A nanobody against a Bacillota inorganic diphosphatase

The surface that this nanobody covered was a patch of loops beside a short stretch of helix, mixing nonpolar side chains with polar groups and exposed backbone. It belonged to an inorganic diphosphatase from Bacillota, an enzyme that hydrolyzes pyrophosphate. All structures and binding changes described here were computed predictions, not experimental observations.

Target sequence: MKSYLGKTVDIRIDRPIGSTHPKYPGLSYPVNYGYIPNVLGGDGEELDVYLLGVNEPVTEYKGKIIGIAHREDDVEDKLVAASVDLTFTKEHIEQAIRFQEKYYKTTVEVLK

Starting nanobody: EVQLVESGGGLVQAGGSLRLSCVASGISISNHSMAWYRQPPGNERDWVATIVLDKLNYADSVKGRFTVSRDNAKNTLYLQMNSLEPEDTATYYCWDFLNVIWGQGTLVTVSS

The two are predicted to dock like this:
């Protein structure tokens, strides 16, 4: 996971802004959420990525990995990406992903 | 340069109503995913409501009493609060998911 920090990756968005959360149907995704295609994590699933700083729903985006959401009570961490040349504080990243991460014991590591 | 500024707070009797405003400057908030949070005295910030595109979601404690709306021409997000209770006493903050920023807050005090 840490090897992704600072890298620019191609992201496929399967949960664009406004799409319905699969587990909490009264909740819409306030940010774009997707995965890195053709890259498998430790559980054999593609790596999920929050995309911050993009003001419209998109289907794909080339973004920079600026953080990692470490889920203590789940088998898989999540990545956090933003537009190239954007960074955010740890506290702001935590707030931006809390809509989904509030259901887990998550700590955020940020690119320095 | 980019700011969210809340206003409209004050002292109100239980059962009363207030309308809070969150005015954005330096950015447009049209179609932005945004939220209202509140921080009761001596407590952590609690989620109140979220707007994602045209979809609204509310905390159970405020459903049926609070309404979120947006005026794109005035670049302003609103929180209409009706049937206020002493438990609604808090500093209210707006949050922009897409610019990843907080407002400074406006204090609401509901007296019994």
């Amino acid at each position: 996971m840490k090897s992704y920090l600072g890298k620019t990756v191609d992201i496929r968005i399967d949960r664009p802004i406004g799409s319905t959360h699969p587990k909490y149907p009264g909740l819409s995704y306030p940010v774009n959420y997707g995965y890195i295609p053709n890259v498998l994590g430790g559980d054999g699933e593609e790596l999920d990525v929050y995309l911050l700083g993009v003001n419209e729903p998109v289907t794909e985006y080339k973004g920079k990995i600026i953080g990692i959401a470490h889920r203590e009570d789940d088998v898989e961490d999540k990545l956090v990406a933003a537009s190239v040349d954007l960074t955010f504080t740890k506290e702001h990243i935590e707030q931006a992903i809390r809509f989904q991460e509030k259901y887990y014991k998550t700590t955020v590591e940020v690119l320095k | 340069e980019v700011q969210l500024v809340e206003s409209g707070g004050g002292l109100v009797q239980a059962g009363g109503s207030l309308r809070l405003s969150c005015v954005a400057s330096g950015i447009s908030i049209s179609n932005h995913s945004m939220a209202w949070y509140r921080q009761p005295p001596g407590n952590e910030r609690d989620w109140v409501a979220t707007i994602v595109l045209d979809k609204l979601n509310y905390a159970d404690s405020v459903k049926g009493r609070f309404t979120v709306s947006r005026d794109n021409a005035k670049n302003t997000l609103y929180l209409q609060m009706n049937s206020l209770e002493p438990e609604d006493t808090a500093t209210y903050y707006c949050w922009d998911f897409l610019n990843v920023i907080w407002g400074q807050g406006t204090l609401v005090t509901v007296s019994s």

Residues were numbered sequentially along each chain, without an antibody numbering scheme. In the starting model, the binder's CDR1 and CDR2 lay against target loops around Gly18 and Pro30. CDR3 reached from those loops to the helix bearing His92, Gln95 and Ala96, where the binder's framework residues Tyr37 and Trp102 also met Gln95. Each variant was compared with the working design, meaning the best one so far.

N99D, in CDR3, was predicted to be very harmful. The binder's Asn99 had only grazed target Asn55 and Phe88, and the aspartate grazed Phe88 alone. So small a change in contacts did not explain the result, although the edit also introduced a negative charge.

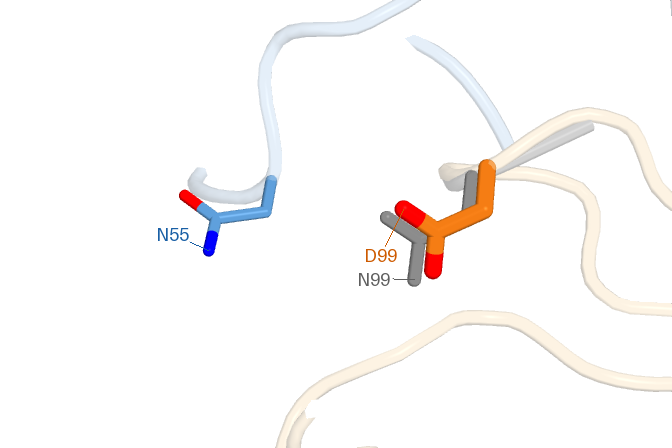
N99D near target Asn55, with the old side chain in gray, the new one in orange and target residues in blue. The close-ups each come from a single predicted structure, whose polar contacts are dashed; the text follows the consensus of the predictions, so the two can differ.

With F97I, also in CDR3, predicted affinity fell sharply. The binder's Phe97 had rested on target Pro30, Val31 and Ala96, bridging loop and helix, whereas the variant could not be placed with confidence. A smaller, branched side chain probably could not fill that nonpolar space as the ring had.

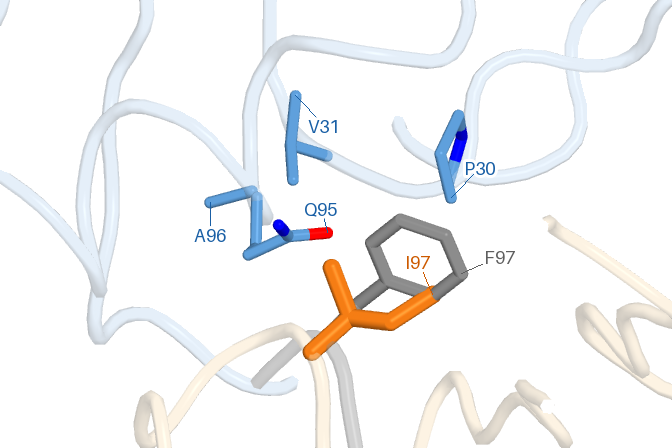
F97I with target Pro30, Val31, Gln95 and Ala96.

N99I underperformed badly in silico. Asparagine's light touch on target Asn55 and Phe88 gave way to an uncertain binding arrangement. Since both a charged and a nonpolar replacement had fared poorly, the asparagine may have helped to shape CDR3.

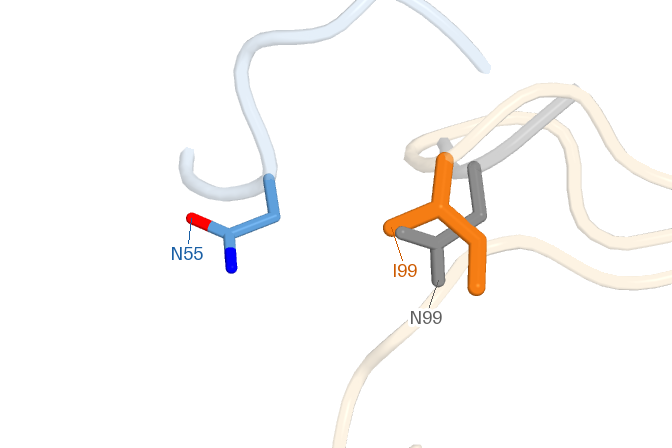
N99I beside target Asn55.

L53T, in CDR2, was predicted to be harmless but no improvement. The binder's leucine had lain against target Ile17 and Gly18, while threonine made no lasting contact. That packing seemed dispensable, and the working design kept its leucine.

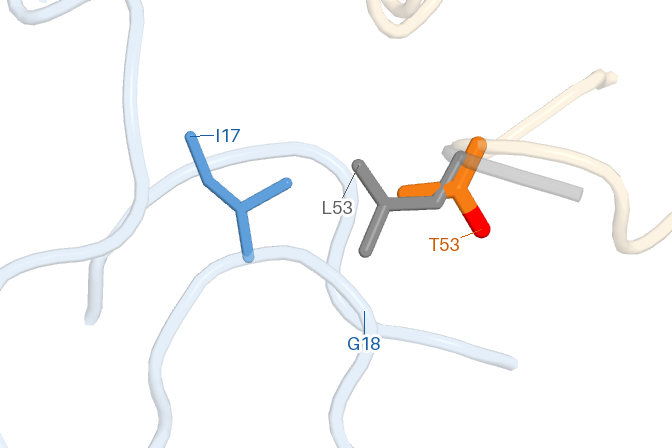
L53T with target Ile17 and Gly18.

The CDR3 edit L98E was computed to be strongly unfavorable. The binder's Leu98 had contacted target Ile17 and Asn55, and with glutamate no reliable pose emerged. A carboxylate here may have lost contact with water without finding a compensating partner.

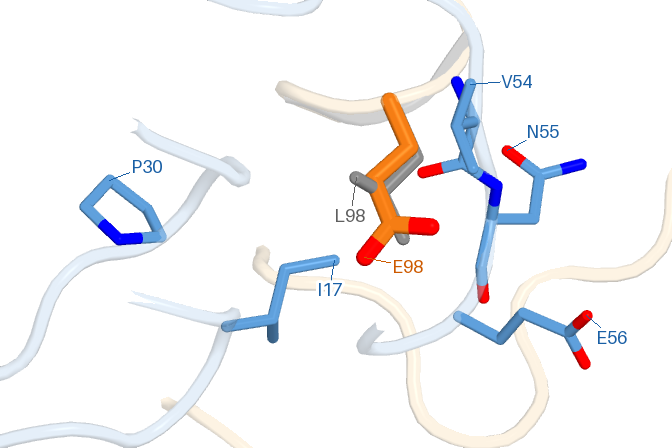
L98E overlaid on the earlier design's pose, with target Ile17, Pro30, Val54, Asn55 and Glu56.

The V52F variant was predicted to bind far more weakly. Valine, in CDR2, had fitted against target Ser28, Tyr29 and Pro30, but the phenylalanine variant had no dependable placement. The ring was probably too large for a position so close to that loop.

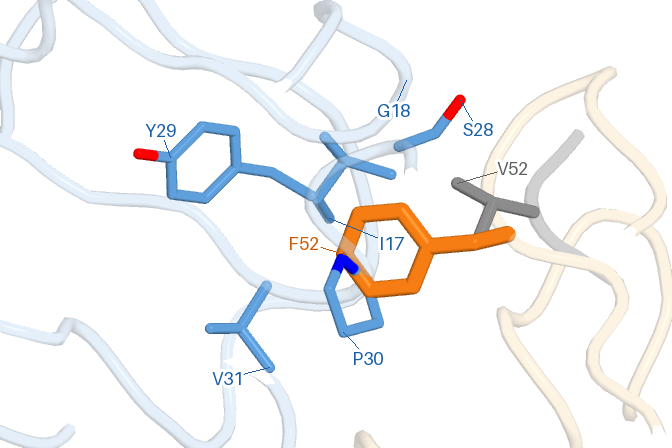
V52F superimposed on the earlier design's pose, near target Ile17, Gly18 and Ser28 to Val31.

Predicted affinity rose with L98I. The binder's side chain traded target Ile17 for Val54 while staying on Asn55, and His32 of CDR1 now leaned on Asn55 too. Isoleucine matches leucine in size but branches nearer the backbone, so the gain perhaps came from how the loop settled. This variant became the working design.

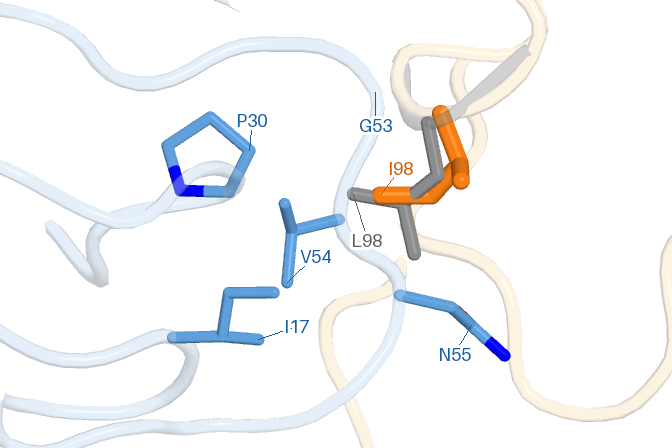
L98I among target Ile17, Pro30, Gly53, Val54 and Asn55.

K55Y, in CDR2, was predicted to be harmful. The binder's Lys55 had hydrogen-bonded to the backbone of target Gly18, whereas tyrosine merely brushed Gly18 and Ser28. A long, flexible side chain ending in a donor presumably reached that backbone more easily than a rigid ring.

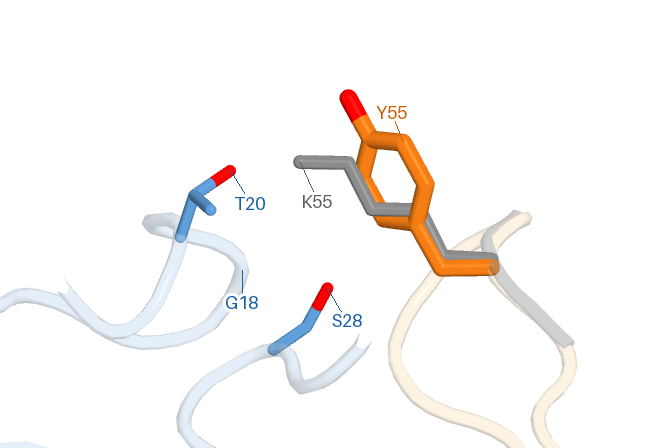
K55Y with target Gly18, Thr20 and Ser28.

F97P was computed to be highly unfavorable. The binder lost the ring that had covered target Pro30, Val31 and Ala96, and its pose became uncertain. Proline offers much less reach, and it may also have distorted the CDR3 backbone.

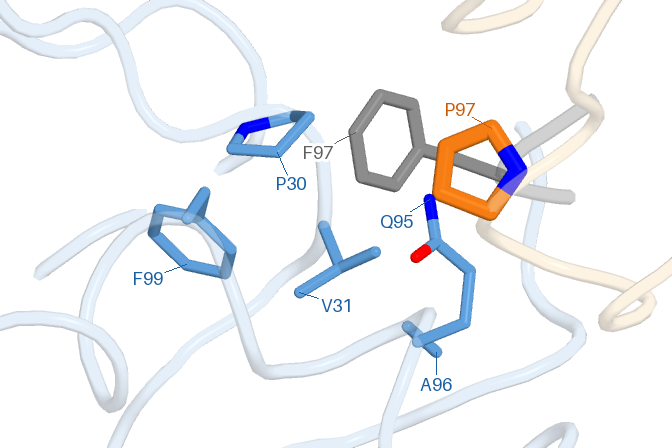
F97P laid onto the earlier design's pose, with target Pro30, Val31, Gln95, Ala96 and Phe99.

For I98F, predicted affinity fell steeply. The binder's phenylalanine touched target Val54 and Asn55 just as isoleucine had, so the contacts did not account for the drop. Crowding by the larger ring was one possibility.

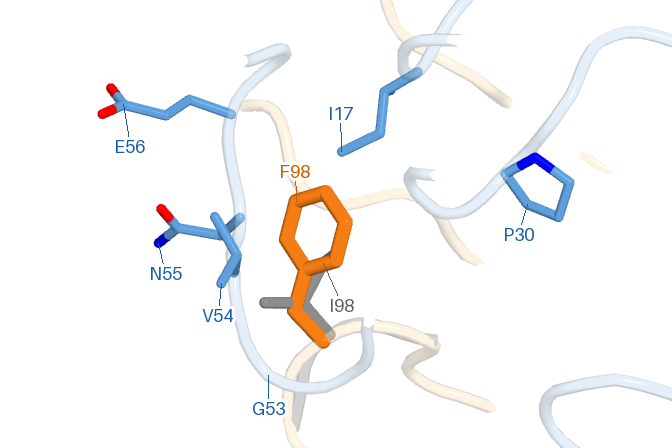
I98F near target Ile17, Pro30 and Gly53 to Glu56.

N57D, in CDR2, outperformed the working design in silico. The binder's asparagine had hydrogen-bonded to the backbone of target Gly26, while aspartate, which cannot donate such a bond, only skimmed that residue. The contacts left the gain unexplained. The edit was carried forward alongside L98I.

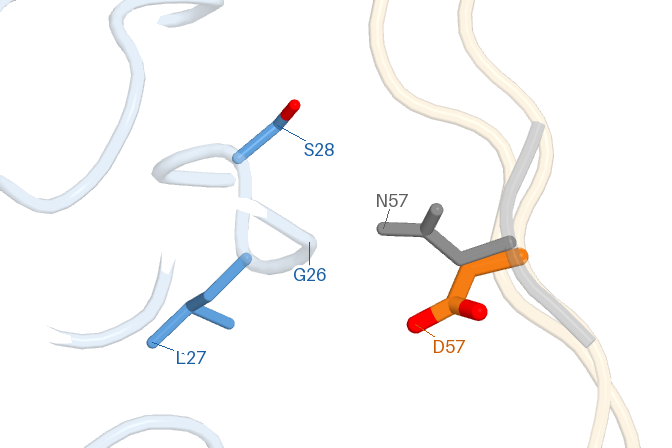
N57D beside target Gly26, Leu27 and Ser28.

S33T, in CDR1, was predicted to be very harmful. Like serine, threonine sat against target Pro30 and hydrogen-bonded to its backbone. Elsewhere, the binder's Val52 even gained target Ile17, and its Asp57 formed hydrogen bonds with target Ser28. These contacts gave no reason for the loss, though the added methyl group may have strained a close fit.

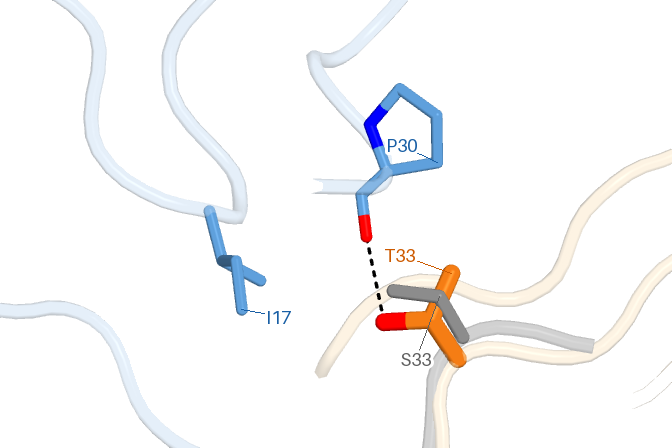
S33T with target Ile17 and Pro30.

I98F, now made in the design carrying Asp57, again underperformed by a wide margin in silico. The binder's ring reached target Gly53 in addition to the Val54 and Asn55 that isoleucine touched. Wider contact evidently did not mean a better fit, and the repeat supported the idea of a size limit.

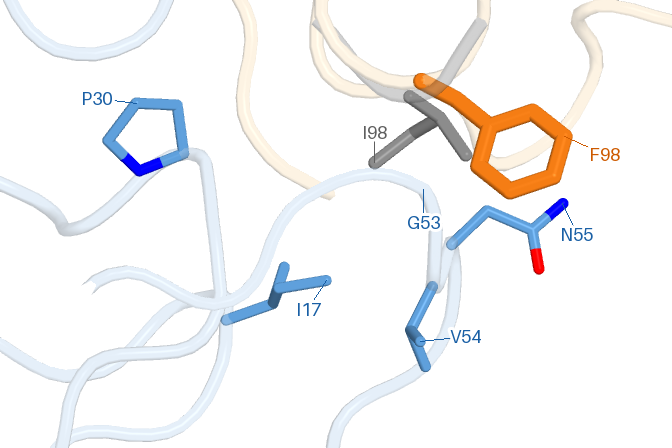
I98F with target Ile17, Pro30, Gly53, Val54 and Asn55.

The V100L variant was predicted to bind more tightly. In CDR3, leucine kept valine's contacts with target Phe88 and His92, including the hydrogen bond from the binder's backbone to His92, and extended to Ile93 and Ala96. The longer side chain probably filled the nonpolar space along the helix more completely. The binder's Asn31 also gained a hydrogen bond to the backbone of target Asn55 as His32 withdrew, and its Ile98 reached target Gly53. The edit joined the working design.

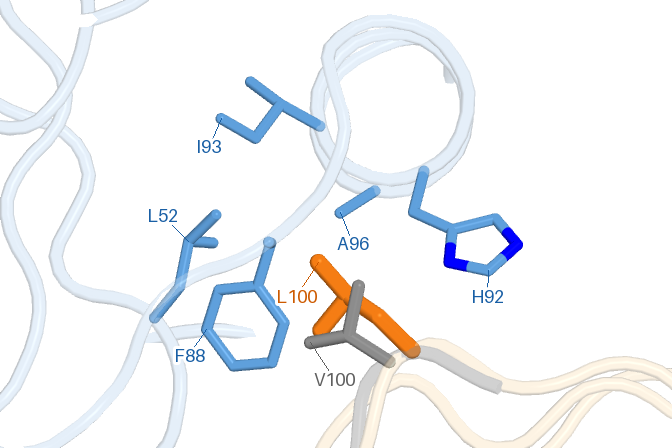
V100L among target Leu52, Phe88, His92, Ile93 and Ala96.

With F97G, predicted affinity fell drastically. Glycine left the binder no side chain to cover target Pro30, Val31 and Ala96, and no trustworthy pose was found. Together with the isoleucine and proline variants, this suggested that the large ring anchored the interface.

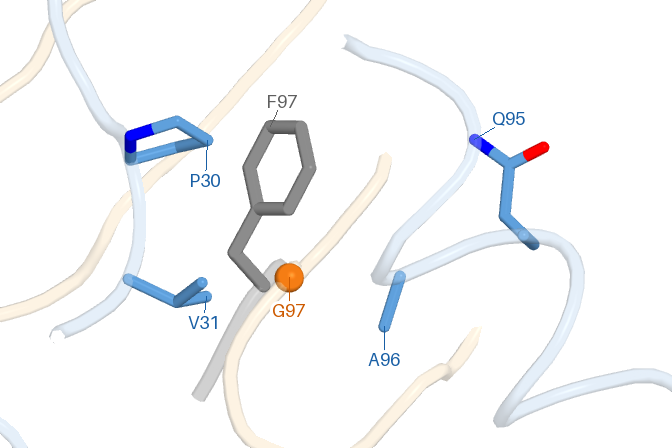
F97G overlaid on the earlier design's pose, with target Pro30, Val31, Gln95 and Ala96.

K55V was computed to be unfavorable. Valine could not replace lysine's hydrogen bond to the backbone of target Gly18 and made only glancing contact with Ser28. The binder's Asn31 also lost its bond to target Asn55. As with tyrosine, losing the Gly18 bond or the positive charge was a plausible cause.

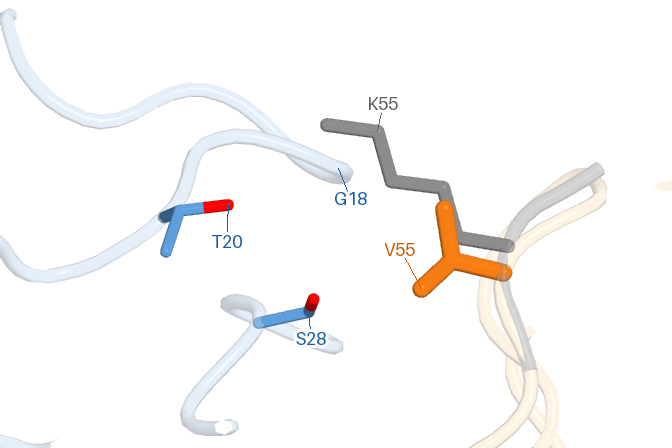
K55V near target Gly18, Thr20 and Ser28.

I98G left predicted affinity essentially unchanged. Isoleucine's packing against target Gly53, Val54 and Asn55 disappeared, but the glycine backbone hydrogen-bonded to Asn55. The binder's His32 returned to that residue, while Asn31 lost its bond there. The new contacts may have offset the old, suggesting that this position needed a compatible shape more than nonpolar bulk. Isoleucine was retained.

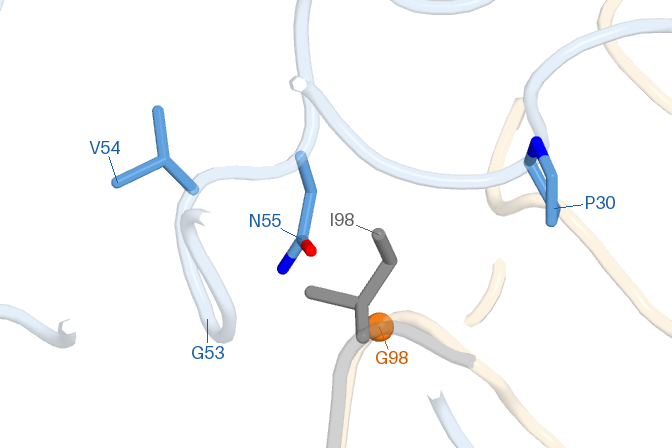
I98G with target Pro30, Gly53, Val54 and Asn55.

The best design overall carried N57D+L98I+V100L. It was predicted to bind far more tightly than the starting nanobody, and its interface was modelled with confidence. In that model, the binder's Asp57 hydrogen-bonded to both the backbone and the side chain of target Ser28.

Final nanobody: EVQLVESGGGLVQAGGSLRLSCVASGISISNHSMAWYRQPPGNERDWVATIVLDKLDYADSVKGRFTVSRDNAKNTLYLQMNSLEPEDTATYYCWDFINLIWGQGTLVTVSS

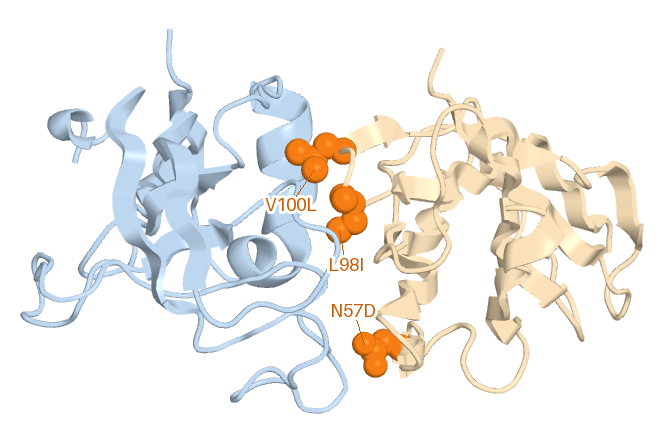
The whole final complex, with the target in pale blue, the binder in pale orange and the side chains that differ from the start as orange spheres.

The predictions favored a binder with a nonpolar core spanning the target's loops and helix. Phenylalanine at binder position 97 suited target Pro30, Val31 and Ala96, and leucine at 100 suited the surface from Phe88 to Ala96. The binder's Tyr37, Trp95 and Trp102 also met the helix but were never varied. Near target Pro30, the small Ser33 and Val52 were preferred over the larger residues tried. Beside target Val54 and Asn55, binder position 98 favored isoleucine over leucine and tolerated glycine.

Among the binder's polar residues, the predictions favored lysine at 55 to reach the backbone of target Gly18, aspartate at 57 beside target Ser28, and asparagine at 99 despite its minimal contact. Position 53 accepted either leucine or threonine. The changes they most clearly argued against were removing the ring at 97, adding bulk at 33 or 52, placing phenylalanine or glutamate at 98, and replacing Lys55 or Asn99.